Side-chain edits in a minibinder against SoxR

The target is the SoxR protein from Commensalibacter.

Target sequence: MNPHTVRYYAKEGLFPFVQRNSNGIRQFQESDLEWLSLIHCLKNSGMTLKEIKQFIQWINEGDSTVEQRLNLFKKQQQKVEHQLQELQKTLETIKYKRKFYEDMKKSLDL

Starting binder sequence: MTDEERNEAYVIAMTILIGVILETDDEDEAKAAAREGLADKGITDPEFVQEFMTIIHLFFKRNFN

Predicted starting complex, target first:
Amino acid sequence: MNPHTVRYYAKEGLFPFVQRNSNGIRQFQESDLEWLSLIHCLKNSGMTLKEIKQFIQWINEGDSTVEQRLNLFKKQQQKVEHQLQELQKTLETIKYKRKFYEDMKKSLDL
Amino acid sequence: MTDEERNEAYVIAMTILIGVILETDDEDEAKAAAREGLADKGITDPEFVQEFMTIIHLFFKRNFN
């Protein structure tokens, strides 16, 4: 990965705050790690950088965007469910061909 | 670091970390990029920087172990 690419995203403010600061001292919390893991999960599910930035922006806007956030995840759930169904079909084809050539190998060893 | 400086640095560091984990699956690349990003923002306090290197390690251990 290009270090300049990482600095560019930081400069453009992908997300200026993960959690709102109190008047106290900010310390790393387990919830921050859970947040980072969620973002990573969304990326891996096929959510675009633009969609992830929009999600973060909606969180920063507060409770008024809860419906938009719900709709994003409804859409993403359907996408992931479809991907899972397609992989299951692919797996069945592969299992069939593996068995087919297993049987052919035995037959040819006659 | 003052409390205000630390709170500002923390927000900057977490923003950098979000960008880093979106761009690479390699822990060493992530640490290098995060360190450079922090330095570009003037965040060089050794204890703070080490704290964030530890956070990066914990993220990768959870998600790639």

All structures and outcomes here are computed predictions, and none has been tested in the laboratory.

What do N7S and I18Y, both in the binder's first helix, do to the starting design?

Prediction: The variant is predicted to bind more weakly, so the start remains the parent, the best design so far. Binder I18 only grazes the target, whereas Y18 lies against a nonpolar patch that includes target L14, F15, L36 and I39. However, the shorter S7 loses the hydrogen bonds N7 makes to the backbone of target G24 and R26, which may outweigh the added packing.

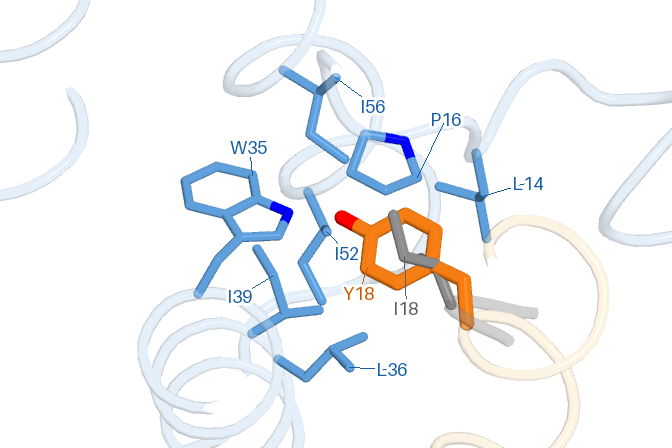
I18Y, with the old side chain in gray, the new one in orange, and target residues including L14, W35, L36 and I39 in blue. The close-ups each come from a single predicted structure, whose polar contacts are dashed; the description keeps to bonds found in a majority of the models.

How does the binder fare with R6S in the first helix and I55E in the third?

Prediction: It ranks lower. In the parent, R6 hydrogen-bonds to the backbone of target R26, and I55 rests on target F28. The variant cannot be placed reliably, but serine may be too short for the first role and glutamate too polar for the second.

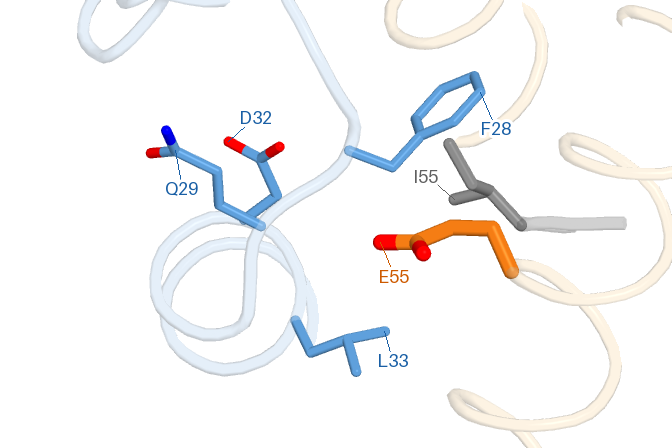
I55E beside target F28, Q29, D32 and L33.

What happens with L22D, late in the first helix, and R62F in the third?

Prediction: Binding is predicted to be far worse, and no dependable bound structure emerges. The parent's L22 nestles against target I39, K43 and L49, while its R62 forms a salt bridge with target E30. Putting a charge in a largely nonpolar site and removing an ion pair could both contribute.

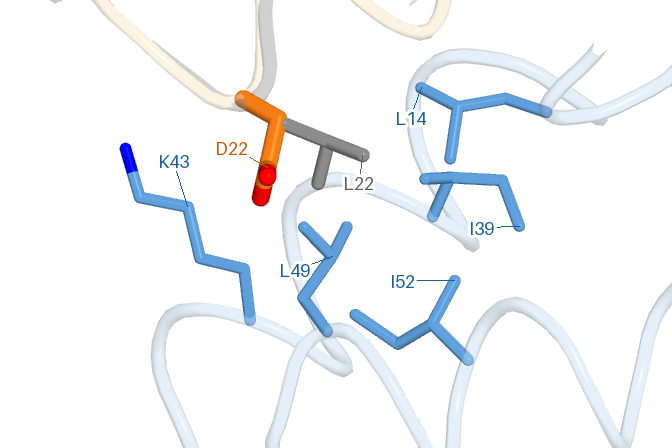
L22D, overlaid on the parent's pose, with target I39, K43 and L49.

What follows from V11P and I18T in the first helix?

Prediction: This variant is predicted to bind far more tightly, and both edits carry forward into the new parent. In place of the glancing I18, T18 hydrogen-bonds to target W35 and touches target I39, so its hydroxyl and methyl groups seem to suit this mixed surface. Binder position 11 trades contact with target P16 for target V18. Proline often bends a helix and might adjust the fit, but neither edit can be credited alone.

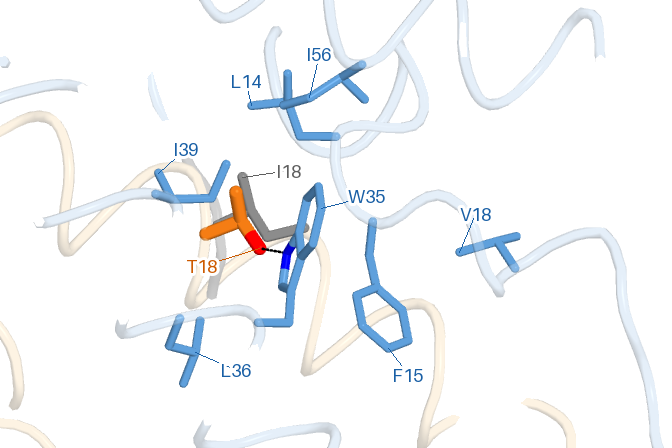
I18T among target L14, F15, W35, L36 and I39.

How do N7Q and R62Y compare with this parent?

Prediction: The pair is predicted to diminish binding. Q7 keeps an amide, yet loses the hydrogen bonds to the backbone of target G24 and R26, suggesting that length matters here. Binder Y62 still leans on target L33 but has no positive charge to pair with target E30.

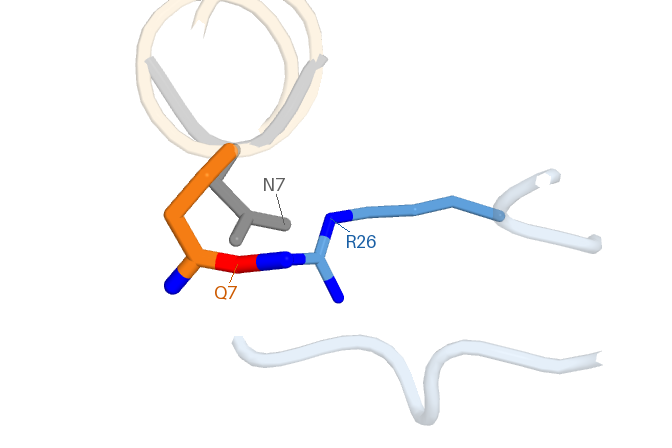
N7Q near target R26, with the parent overlaid on the variant's pose.

What is the effect of D3I, near the binder's N-terminus, with F59A in the third helix?

Prediction: The variant ranks far lower. Binder position 3 touches target I25 either way. The ring of F59 spans target L36 and H40, whereas alanine reaches only L36, and binder N63 also loses its hydrogen bond to target S37. The missing ring is the likelier cause, though the edits are not tested apart.

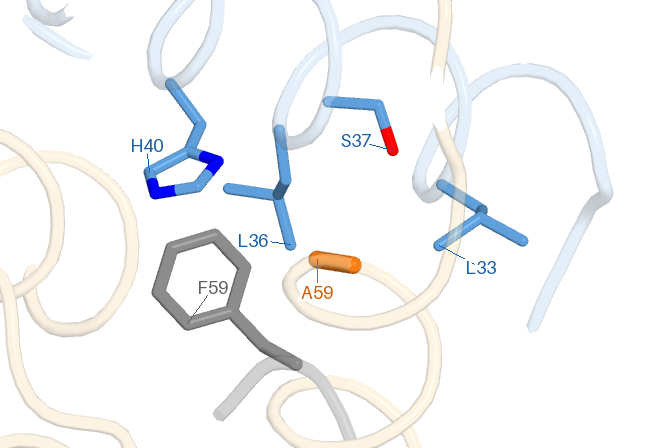
F59A facing target L33, L36, S37 and H40.

What about D25N, in the loop after the first helix, and K41A in the second helix?

Prediction: Predicted binding is essentially unchanged, and the parent is kept. The salt bridge from binder D25 to target K43 becomes a hydrogen bond from N25, so a neutral polar partner may suffice. Binder K41 has no consistent partner in the parent, and A41 touches target Y9.

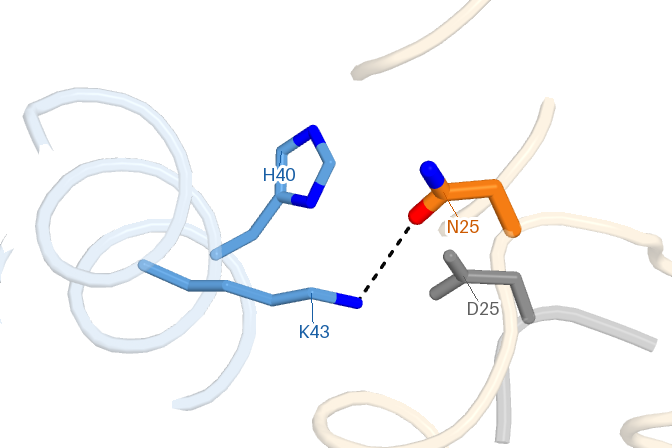
D25N next to target H40 and K43.

Where do N7S and M14W, both in the first helix, leave the design?

Prediction: It is predicted to bind far more weakly. S7 gives up the backbone hydrogen bonds of N7. Binder M14 lies against target D32 and L36, and W14 adds target F15 and F28, but binder Y10 loses its hold on F28 and D32. The bulky indole may crowd this neighbor, one helical turn away.

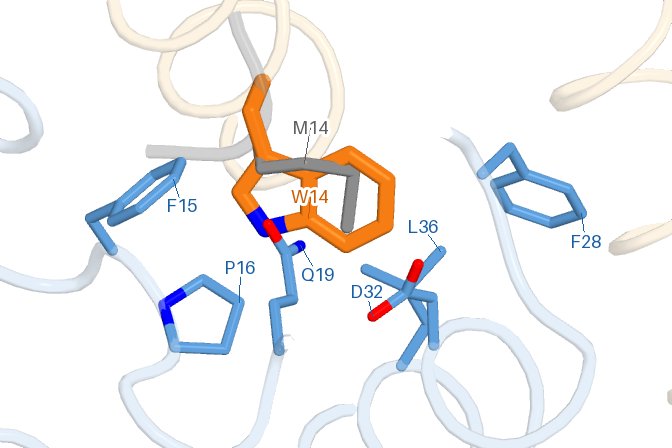
M14W among target F15, F28, D32 and L36.

What comes of pairing Y10T with T18D in the first helix?

Prediction: The variant ranks far lower, and its position on the target is uncertain. The parent's Y10 lies along target R26, Q27 and F28 and hydrogen-bonds to target D32, a span threonine probably cannot cover. Binder D18 would also bring a charge to the spot where T18 meets target W35 and I39.

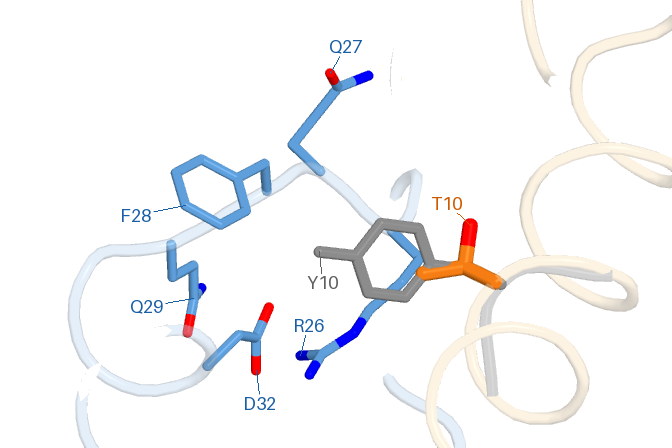
Y10T, overlaid on the parent's pose, with target R26, Q27, F28 and D32.

How does the design respond to Y10E with I21M, farther along the same helix?

Prediction: It is predicted to bind far worse. E10 gains a salt bridge with target R26 but loses the tyrosine's contacts with target Q27 and D32, and the acidic D32 may repel it. Binder M21 makes a backbone hydrogen bond to target K43 while giving up the packing of I21 against target L36 and I39. The new ion pair apparently does not repay these losses.

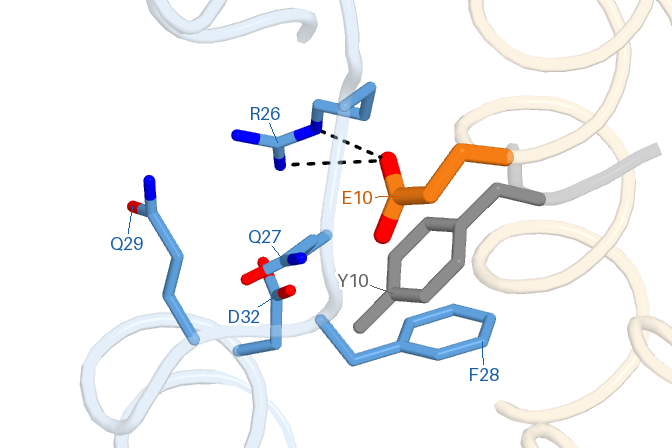
Y10E alongside target R26, Q27, F28 and D32.

What do the adjacent edits I21E and L22Q do?

Prediction: They are predicted to diminish binding sharply. In the parent, I21 and L22 together cover target L36, I39, K43, L49 and I52. No trustworthy pose is available for the variant, but polar groups would probably shed water here and get little in return.

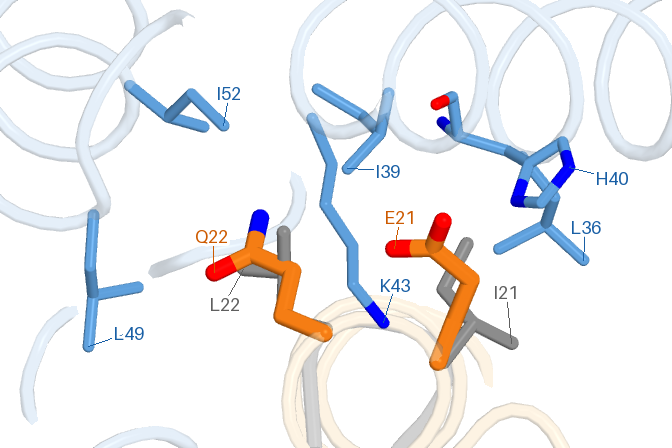
I21E and L22Q, overlaid on the parent's pose, with target L36, I39, K43 and L49.

What changes with G19F in the first helix and I55V in the third?

Prediction: The variant ranks about level with the parent, and neither edit is kept. Binder G19 has no regular contact, while F19 reaches target M1, Y9 and K53. Binder V55 meets target F28 just as isoleucine does. The contacts do not explain why the extra packing brings no net gain.

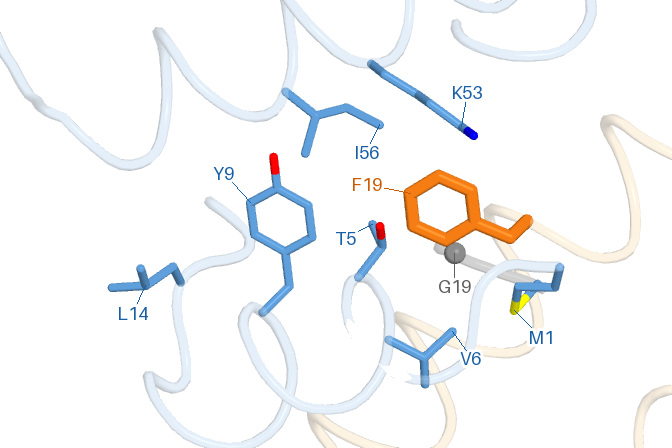
G19F with target residues including M1, Y9 and K53.

How does T18Q fare alongside F64H, at the binder's C-terminus?

Prediction: Binding is expected to be far weaker. Q18 still hydrogen-bonds to target W35 but leaves target I39, and H64 loses the contact F64 has with target H40. Binder Y10 also parts from target D32, and binder M14 from target L36. The longer glutamine may unsettle the first helix, though either edit could be responsible.

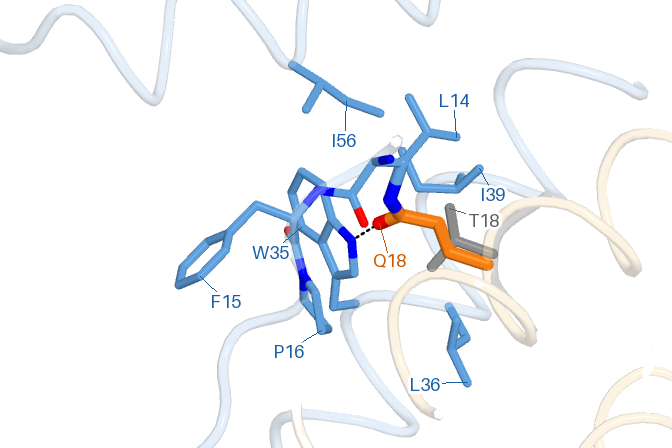
T18Q among target L14, W35, L36 and I39.

What if M14W is combined with E51M in the third helix?

Prediction: This variant ranks far lower and has no reliable placement. The parent's E51 only brushes target F28, whereas its M14 sits against target D32 and L36. Both variants with W14 fall steeply, which suggests, without isolating the edit, that tryptophan is too large here.

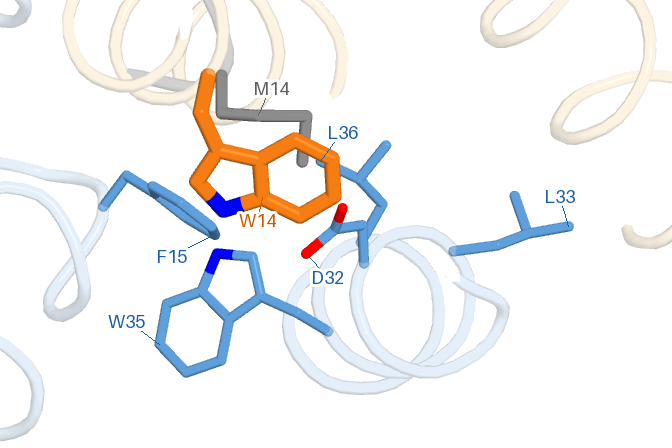
M14W, overlaid on the parent's pose, with target F15, D32 and L36.

What results from M14S with D40S in the second helix?

Prediction: The binder is predicted to bind far worse. Serine loses the methionine's packing against target D32 and L36 and merely skims target L14. Binder position 40 has no lasting contact in either form, so the likelier cost is the space left at position 14.

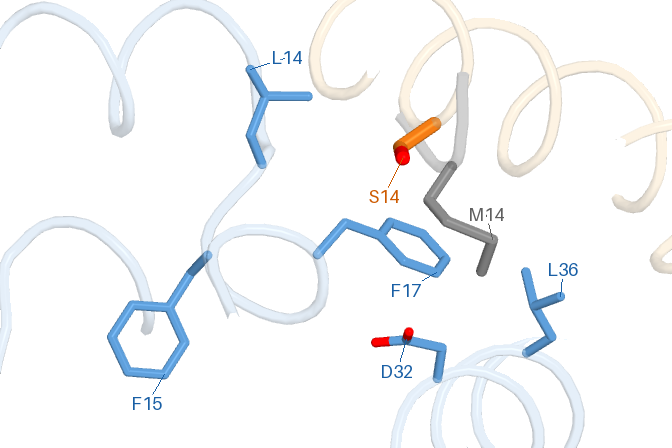
M14S near target L14, F15, D32 and L36.

How do I21L and D40P affect the design?

Prediction: It ranks lower. Binder L21 keeps the contact with target L36 but loses target I39, so branching may matter even at equal size. Binder P40, like D40, has no stable partner on the target, although proline could strain the second helix.

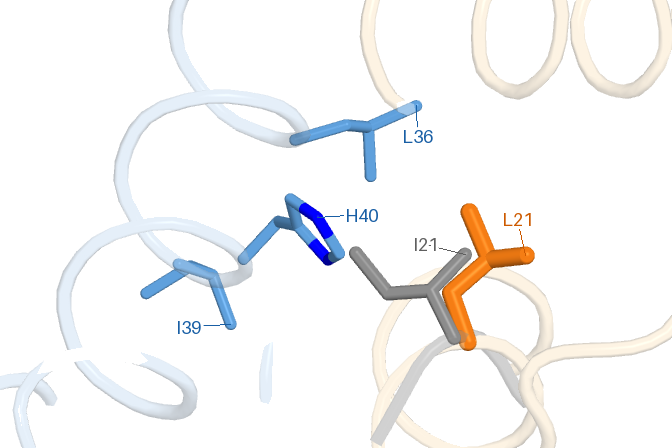
I21L facing target L36, I39 and H40.

What happens with T15S in the first helix and D40E in the second?

Prediction: The pair is predicted to boost binding, and the variant becomes the parent. Binder T15 holds no consistent contact, but S15 hydrogen-bonds to the backbone of target K11, G13 and L14. Without the methyl group, the hydroxyl may fit this loop more easily. Binder T18 also gains a hydrogen bond to the backbone of target L14, and binder K41 a salt bridge with target E12. Binder E40 stays unengaged, though an indirect contribution is possible.

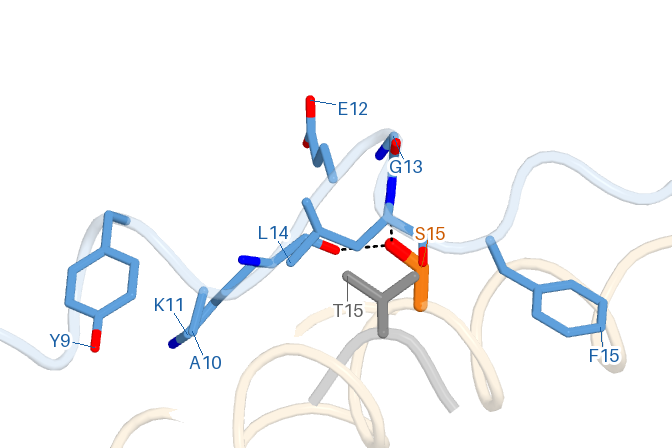
T15S beside target K11, E12, G13 and L14.

The best design overall carries V11P, T15S, I18T and D40E. It is predicted to bind far more tightly than the start, and its interface is modelled with confidence.

Final binder sequence: MTDEERNEAYPIAMSILTGVILETDDEDEAKAAAREGLAEKGITDPEFVQEFMTIIHLFFKRNFN

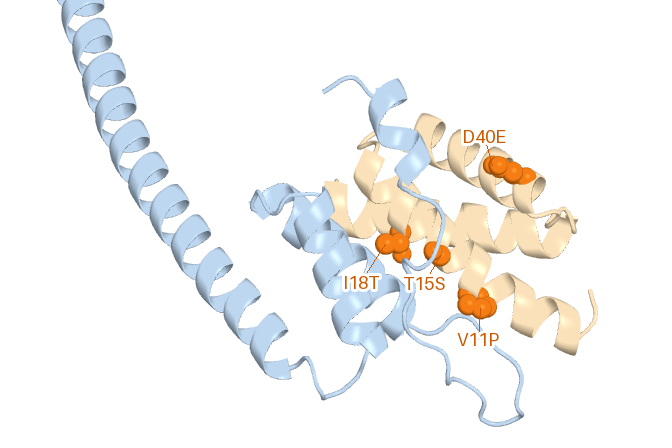
The whole final complex, with the target in pale blue, the binder in pale orange, and side chains that differ from the start as orange spheres.

The predictions favor a binder whose first helix carries most of the interface, with short polar side chains placed against the target's loops. These are N7 for the backbone of target G24 and R26, S15 for the backbone of target K11, G13 and L14, and T18 for target L14 and W35, in a helix that also contains P11. Larger side chains cover the surface beside them: Y10 across target R26 to F28 and D32, a flexible M14 on target L36, and nonpolar I21 and L22 around target I39.

In the third helix, the favored designs keep a nonpolar residue at 55 for target F28, aromatic F59 and F64 for target H40, and a positive R62 for target E30. Binder position 25 appears to accept either an acid or an amide opposite target K43. Because the edits come in pairs, these preferences are inferences. With that caution, the predictions argue against charged or polar replacements at binder positions 21, 22 and 55, removing the ring at 10 or 59, changing the length at 7, a much larger or smaller residue at 14, and a long or charged one at 18.